An aspartate on a target strand, with phenylalanine, isoleucine and valine side chains nearby, gave this site its character: a negative charge in largely hydrophobic company. The target was a bacterial nucleotidyl transferase of the AbiEii/AbiGii toxin family, and the binder was a helical miniprotein of 63 residues.

Target sequence: MSCFVANNSAFYFDILYPFQDRAIQAINRADTGFYLTGGTAASRGYLQHRFSDDLDYFVNDDNRFGLWVERIIQSLNKEWKCEVLMKEERFARLNLVQKDLSLKIEMINDVPARVGDIQNHPILGRLDSAENILANKVTALLDREEPKDLADIWGFCCQKNLSLQAAITDAQSKAAGVFPADLGRALCSVQKADWESIRWIQAPPVETFISQLNQLGESLLLVK

Starting binder: MPMRRLRRLLRGVGTEEGREEFRREYREVVEEYRDDSEMFRALLSFRIHVERNDRDVFEALFQ

Folding the sequences together gives this model.
Amino acid sequence: MSCFVANNSAFYFDILYPFQDRAIQAINRADTGFYLTGGTAASRGYLQHRFSDDLDYFVNDDNRFGLWVERIIQSLNKEWKCEVLMKEERFARLNLVQKDLSLKIEMINDVPARVGDIQNHPILGRLDSAENILANKVTALLDREEPKDLADIWGFCCQKNLSLQAAITDAQSKAAGVFPADLGRALCSVQKADWESIRWIQAPPVETFISQLNQLGESLLLVK
Amino acid sequence: MPMRRLRRLLRGVGTEEGREEFRREYREVVEEYRDDSEMFRALLSFRIHVERNDRDVFEALFQ
Repeated sequence: MSCFVANNSAFYFDILYPFQDRAIQAINRADTGFYLTGGTAASRGYLQHRFSDDLDYFVNDDNRFGLWVERIIQSLNKEWKCEVLMKEERFARLNLVQKDLSLKIEMINDVPARVGDIQNHPILGRLDSAENILANKVTALLDREEPKDLADIWGFCCQKNLSLQAAITDAQSKAAGVFPADLGRALCSVQKADWESIRWIQAPPVETFISQLNQLGESLLLVK
Repeated sequence: MPMRRLRRLLRGVGTEEGREEFRREYREVVEEYRDDSEMFRALLSFRIHVERNDRDVFEALFQ
């Protein structure tokens, strides 16, 4: 439970991320339509702001989902013990085990709509667009209010200067019930505890993080 | 507005009471909008998003 050494950077950069890389290579060899997205794509592909544990792979309303999940399981099983924790119509969860190290991999058959172009990343392979990741984080924040989603929105919008308004439009193209005022209230409600729960690589000052997210939220509440 | 309220109710589903409130609202929306193809697609996408964002919540609400 408390077995992590005092240096989170060493665990991630020297141990977990190399394991993620090898798993990604095996997934790429399965030759499927899956692309890497979610928190690890956000951090390792674009922002380098926080550590991220899991691999999240999407396709978009593709009836080959089940076939492609099975191909990935077969490819991973050639090198590691691949535990199939859940395998459903639109969702699969795997746990990849190597000695004391484990890696959760989730595969989702997402809604038909997505935005932006799939990137070809030299390490991460087929990588989701920054725009699509951000749009998905907007919706996720509204649904679950997780601190890591706040970190990702902050990184894309405040550090990489992606337009939050464009991200809302993109999210609305993928989901109903996405209202700017609701997002605005969530962004204005950010607390120090949220900042404290995020596993930063290099933490921004807490006041900067809160202030910048509050400013984004206020901008949504003033638009009429 | 139904989809906005359903999203807000997701934040309360950590309790049995919140889950019951969500299920009640979900059933009412499905029944009220049963002939609305746009709303049907919105409900399907919403359900997919709940599953992708938190599978345990999905099972608690829809299983």

All complexes were predicted and all effects on binding were judged from those models, so nothing here was measured.

That aspartate, target Asp110, formed a salt bridge with Arg52 on the binder's third helix. Arg4, Arg7 and Arg11 on the first helix paired with target Asp182, Asp143 and Glu145, respectively, while Arg55 on the fourth lay against target Met86 and Phe91. Each variant carried substitutions in the incumbent, the best binder up to that point, and was compared with it.

## Variant 1: position 55

The predicted effect of p.Arg55Glu, a charge reversal in helix 4, was strongly negative. The arginine had rested on target Met86 and Phe91, but with glutamate the binder could not be placed reliably. A shorter, acidic side chain may have covered that patch poorly and been repelled by nearby target Glu88.

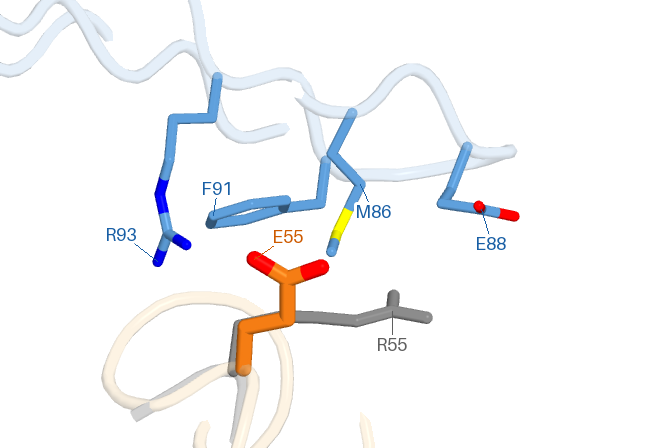
The p.Arg55Glu variant laid onto the incumbent's pose, with the old side chain gray, the new one orange, and target Met86, Glu88, Phe91 and Arg93 blue. Only one of the repeated predictions is pictured each time, with dashes for its possible hydrogen bonds; some don't hold up in repeat predictions, and the text doesn't count them.

## Variant 2: position 59

One turn along helix 4, p.Glu59Leu had a negative predicted effect. Glutamate and leucine alike only grazed target Met86, so the added hydrophobicity bought no packing, and the contacts did not explain the decline.

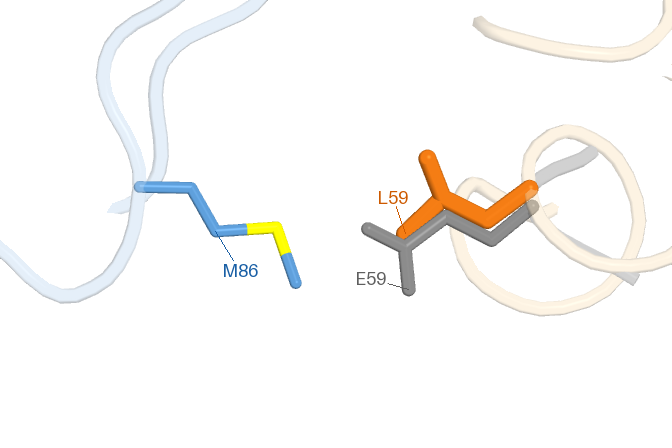
The p.Glu59Leu substitution beside target Met86.

## Variant 3: position 51

With p.Glu51Gln in helix 3, the predicted effect was positive, and this variant became the incumbent. Both side chains lay against target Phe91, but binder Arg55 now gained a salt bridge to target Glu88. Removing a negative charge while keeping the shape may have suited the neighbourhood of that acid, or freed the arginine to reach it.

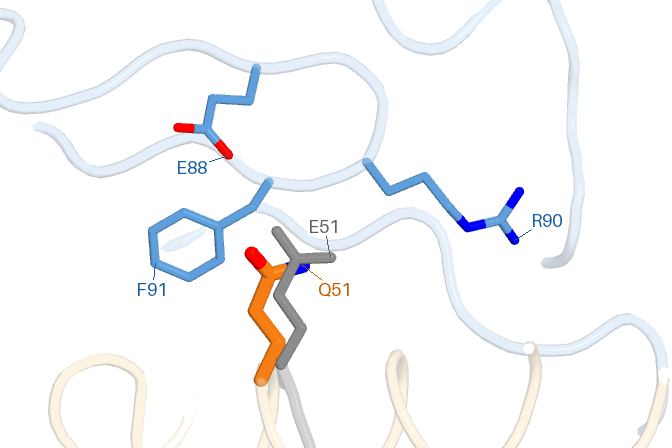
The p.Glu51Gln substitution with target Glu88, Arg90 and Phe91.

## Variant 4: positions 48, 49 and 55

Combining p.Ile48Leu and p.His49Tyr in helix 3 with p.Arg55Leu in helix 4 gave a large negative predicted effect. Binder Ile48 had sat against target Arg90, Asp110 and Val111, and binder His49 against target Val111 and Ala175. No trustworthy pose emerged for the variant. Leucine at 55 could not have kept the bridge to target Glu88, though altered branching at 48 or extra bulk at 49 might equally have been responsible.

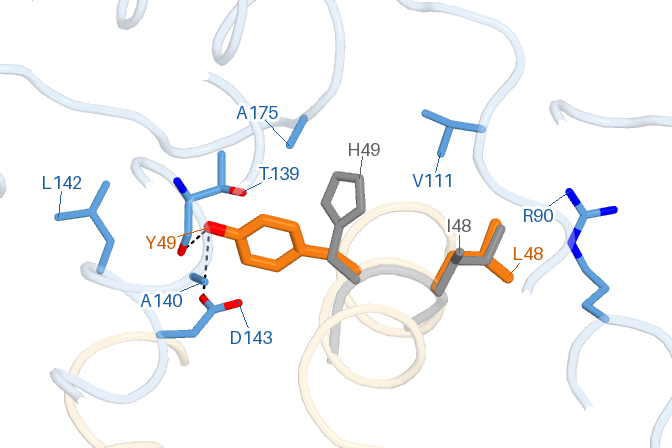
The p.His49Tyr and p.Ile48Leu substitutions among target residues including Arg90, Val111, Asp143 and Ala175.

## Variant 5: positions 48, 52 and 59

The prediction was sharply negative for p.Ile48Ala, p.Arg52Ala and p.Glu59Asp together. Besides its salt bridge, binder Arg52 had leaned on target Phe58 and Ile108 and hydrogen-bonded to target Asn136. The two alanines removed much of what helix 3 offered the surface around target Asp110, a plausible reason why the binder's placement became uncertain, although no substitution was isolated.

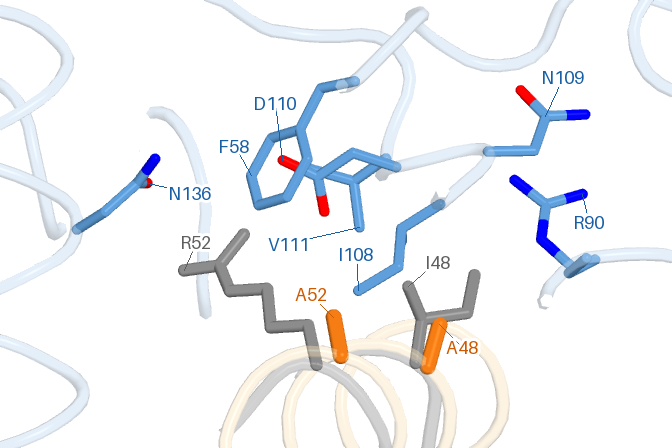
The p.Arg52Ala and p.Ile48Ala substitutions overlaid on the incumbent's pose, near target Phe58, Arg90, Ile108, Asp110, Val111 and Asn136.

## Variant 6: position 59

On the Gln51 background, p.Glu59Leu had a strongly negative predicted effect. This time the leucine settled against target Met86, Glu88 and Phe91, and binder Arg7 and Gln51 gained hydrogen bonds to the target backbone. However, binder Arg52 lost its packing with target Ile108 and its hydrogen bond to target Asn136. New contacts at the edge may have come at the expense of a better fit in the middle.

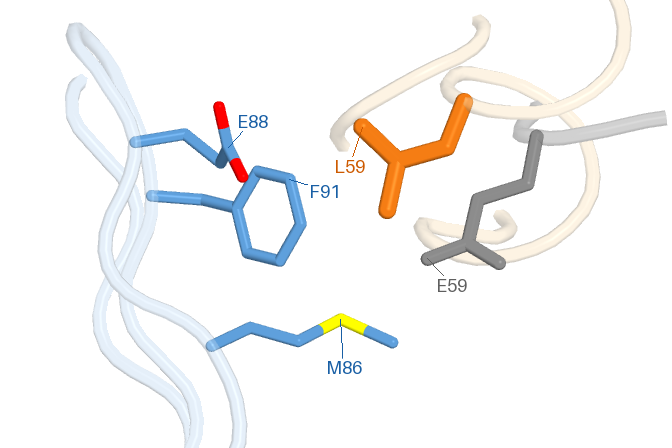
The p.Glu59Leu substitution with target Met86, Glu88 and Phe91.

## Variant 7: positions 27 and 49

Pairing p.Arg27Asp in helix 2 with p.His49Val in helix 3 produced a large positive predicted effect, and both were carried forward. Position 27 had no consistent target contact before or after. Whereas histidine had pressed against target Val111 and Ala175, valine only brushed target Val111, Thr139 and Asp143, so the contacts offered no clear explanation. A smaller residue might have let helix 3 seat more comfortably, or the charge reversal might have helped the arginine-rich binder itself; the two were not separated.

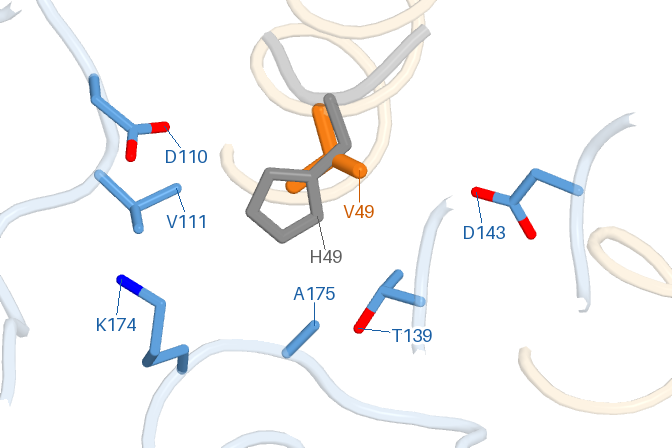
The p.His49Val substitution among target residues including Val111, Thr139, Asp143 and Ala175.

## Variant 8: positions 7 and 48

For p.Arg7Phe in helix 1 with p.Ile48Gln in helix 3, the predicted effect was heavily negative. Binder Arg7 had bridged to target Asp143 and hydrogen-bonded to the backbone of target Ala176, neither of which a phenyl ring can do. Glutamine also made a hydrophobic packing position polar. Either change could explain why the model found no dependable binding mode.

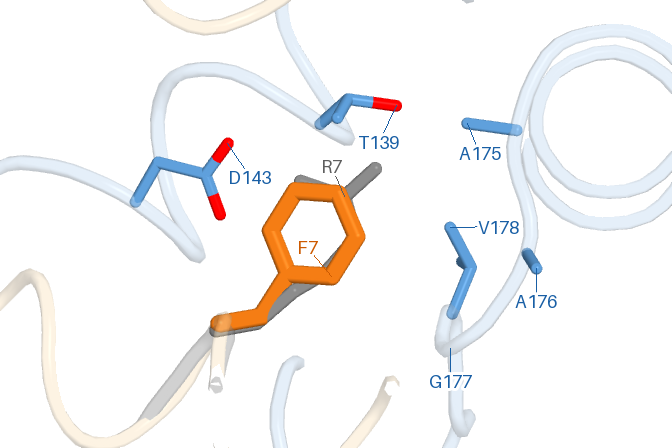
The p.Arg7Phe substitution superposed on the incumbent's pose, near target Asp143, Ala176 and Gly177.

## Variant 9: positions 3, 44 and 45

Together, p.Met3Phe in helix 1 and p.Leu44Arg and p.Ser45Asp in helix 3 had a positive predicted effect, and all three entered the incumbent. Phenylalanine kept methionine's contact with target Ala176. Where leucine had made no lasting contact, binder Arg44 formed a salt bridge with target Asp61, despite approaching the like charge of target Arg90. Binder Asp45 packed against target Val111, which serine had only skimmed. The new ion pair was an attractive explanation, but it was not tested alone.

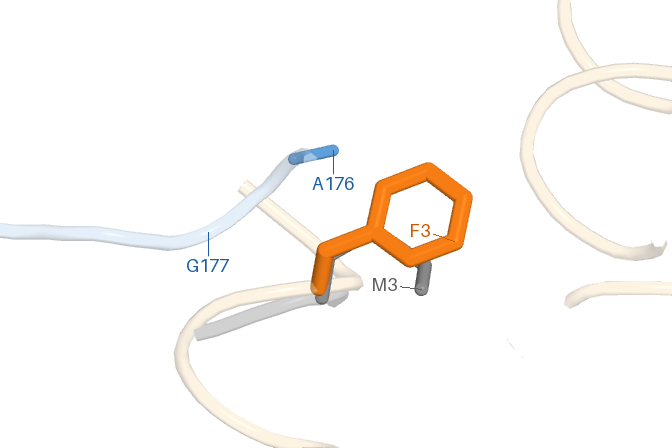
The p.Met3Phe substitution beside target Ala176 and Gly177.

## Variant 10: positions 10, 48 and 52

The set p.Leu10Gln, p.Ile48Glu and p.Arg52Ile came out strongly negative in the prediction. Leu10, in the binder's first helix, had rested against target Asp143. The other two substitutions removed the positive partner of target Asp110 and put an acid at a position that had touched it. That mismatch may be why no convincing complex was obtained.

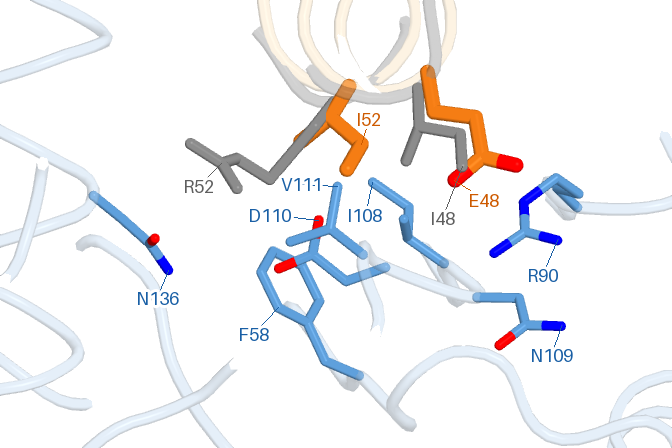
The p.Arg52Ile and p.Ile48Glu substitutions laid onto the incumbent's pose, near target Phe58, Arg90, Ile108, Asp110 and Asn136.

## Variant 11: positions 51, 52 and 59

When p.Gln51Tyr, p.Arg52Lys and p.Glu59Leu were combined, the predicted effect was negative by a wide margin. The contacts gave little sign of why. Tyrosine reached target Ile108 as well as Phe91, lysine preserved the bonds to target Asp110 and Asn136, and leucine scarcely met target Met86. Since p.Glu59Leu had twice been unfavourable alone, the result could not be pinned on the lysine or tyrosine.

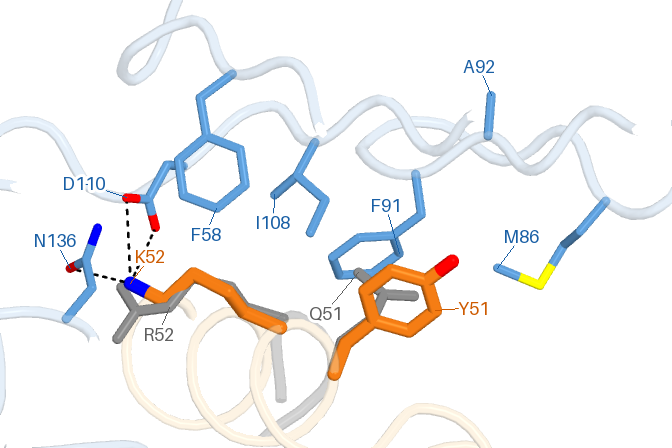
The p.Arg52Lys and p.Gln51Tyr substitutions with target residues including Phe58, Phe91, Ile108, Asp110 and Asn136.

## Variant 12: positions 10 and 55

Introducing p.Leu10Ser and p.Arg55Tyr had a large negative predicted effect. Serine retained little of leucine's contact with target Asp143, while tyrosine covered target Met86, Glu88 and Phe91. Binder Arg7 switched its backbone partner from target Ala176 to Gly177, and binder Arg11 lost a hydrogen bond to the backbone of target Leu142. A disturbed helix 1, the missing charge at 55, or both could have been the cause.

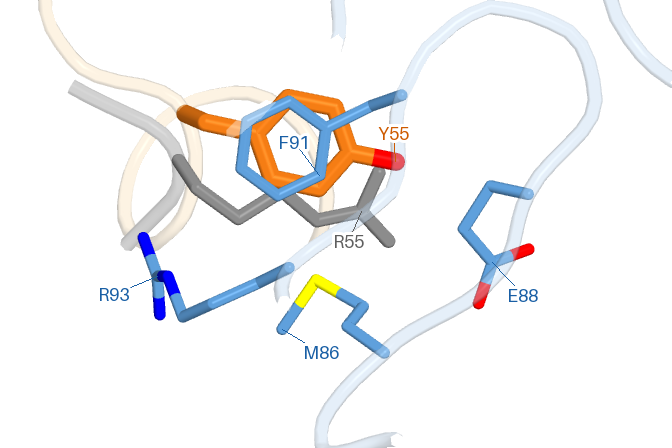
The p.Arg55Tyr substitution with target Met86, Glu88, Phe91 and Arg93.

## Variant 13: positions 3, 44 and 55

With p.Phe3Asn, p.Arg44Gln and p.Arg55Tyr, spread over three helices, the prediction was steeply negative. The variant gave up the ring lying on target Ala176, the charge paired with target Asp61 and the arginine over target Met86 and Phe91. Its pose was too uncertain to show which loss mattered most.

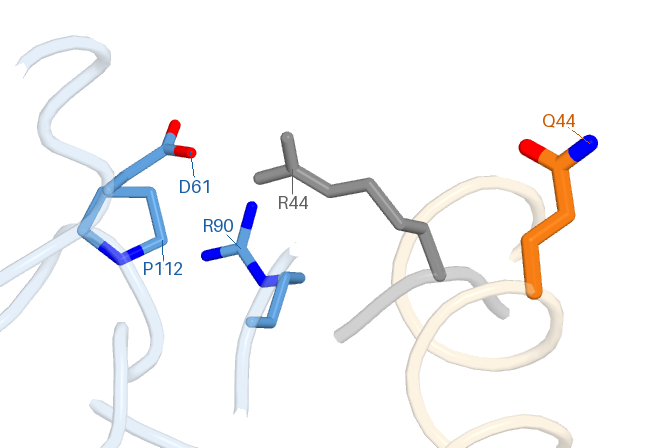
The p.Arg44Gln substitution overlaid on the incumbent's pose, near target Asp61, Arg90 and Pro112.

## Variant 14: position 55

On its own, p.Arg55Gln had a strongly negative predicted effect. Glutamine still lay against target Met86 and Phe91, yet binder Arg7 lost its packing with target Gly177, and binder Arg11 its hydrogen bond to target Leu142. Touching the patch was apparently not enough. Arginine's reach and positive charge near target Glu88 probably mattered, a reading consistent with the glutamate, leucine and tyrosine variants, although the incumbent no longer showed that salt bridge.

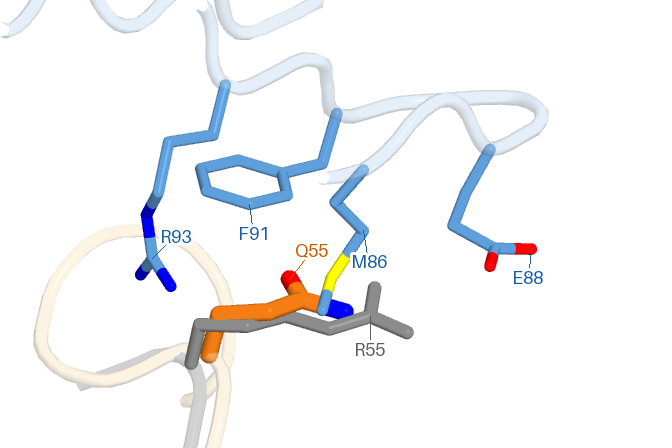
The p.Arg55Gln substitution with target Met86, Glu88, Phe91 and Arg93.

## Variant 15: positions 4, 44 and 51

The predicted effect of p.Arg4Lys in helix 1, with p.Arg44Ser and p.Gln51Ile in helix 3, was large and negative. Lysine stayed against target Phe179 and near target Arg185 but lost the salt bridge to target Asp182, while serine gave up the one to target Asp61. Isoleucine kept contact with target Phe91, and binder Arg55 slipped off target Met86. Losing two ion pairs was a likely cause, though the substitutions were not separated.

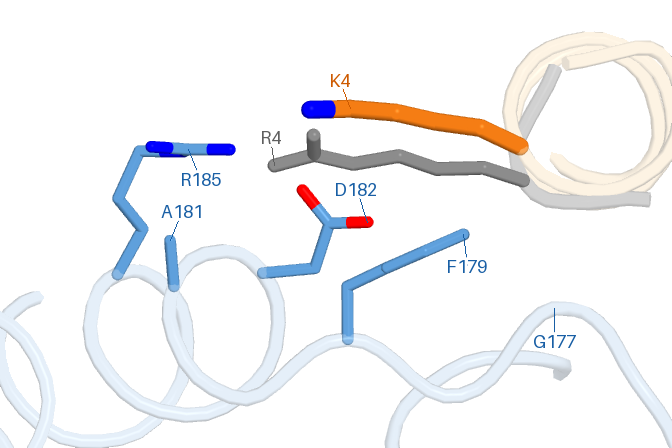
The p.Arg4Lys substitution with target residues including Phe179, Asp182 and Arg185.

## The resulting design

The best design was variant 9, carrying p.Met3Phe, p.Arg27Asp, p.Leu44Arg, p.Ser45Asp, p.His49Val and p.Glu51Gln. Relative to the start, the predicted effect was strongly positive, and the interface was modelled with confidence.

Final binder: MPFRRLRRLLRGVGTEEGREEFRREYDEVVEEYRDDSEMFRALRDFRIVVQRNDRDVFEALFQ

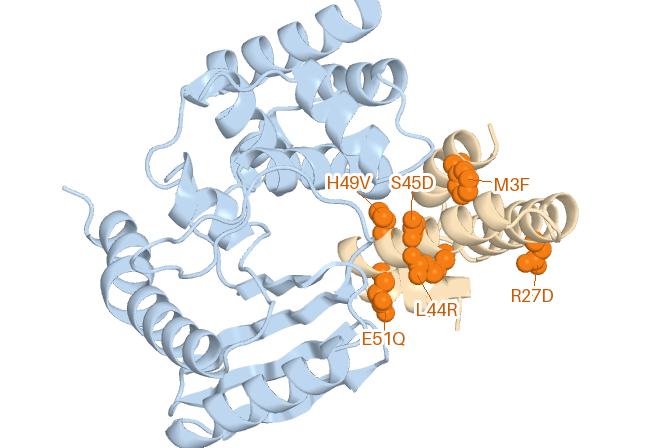
The whole final complex, with the target pale blue, the binder pale orange, and side chains that differ from the start as orange spheres.

The predictions favoured a binder that met the target's acids with long, positive side chains able to pack as well. On helix 1, that meant Arg4, Arg7 and Arg11 facing target Asp182, Asp143 and Glu145, supported by hydrophobic residues at 3 and 10. On helix 3, it meant Ile48 and Arg52 around target Asp110, and Arg44 reaching target Asp61. Those preferences rested on modelled contacts and combined substitutions, as did the case for Asp27, Asp45 and a small valine at 49 in the binder.

Single substitutions gave firmer guidance: neutral glutamine over glutamate at 51, arginine over glutamate or glutamine at 55, and glutamate over leucine at 59. The models disfavoured stripping the interface arginines, designs that replaced binder Ile48, and extra hydrophobic contact at the rim when it came with a poorer fit for binder Arg52.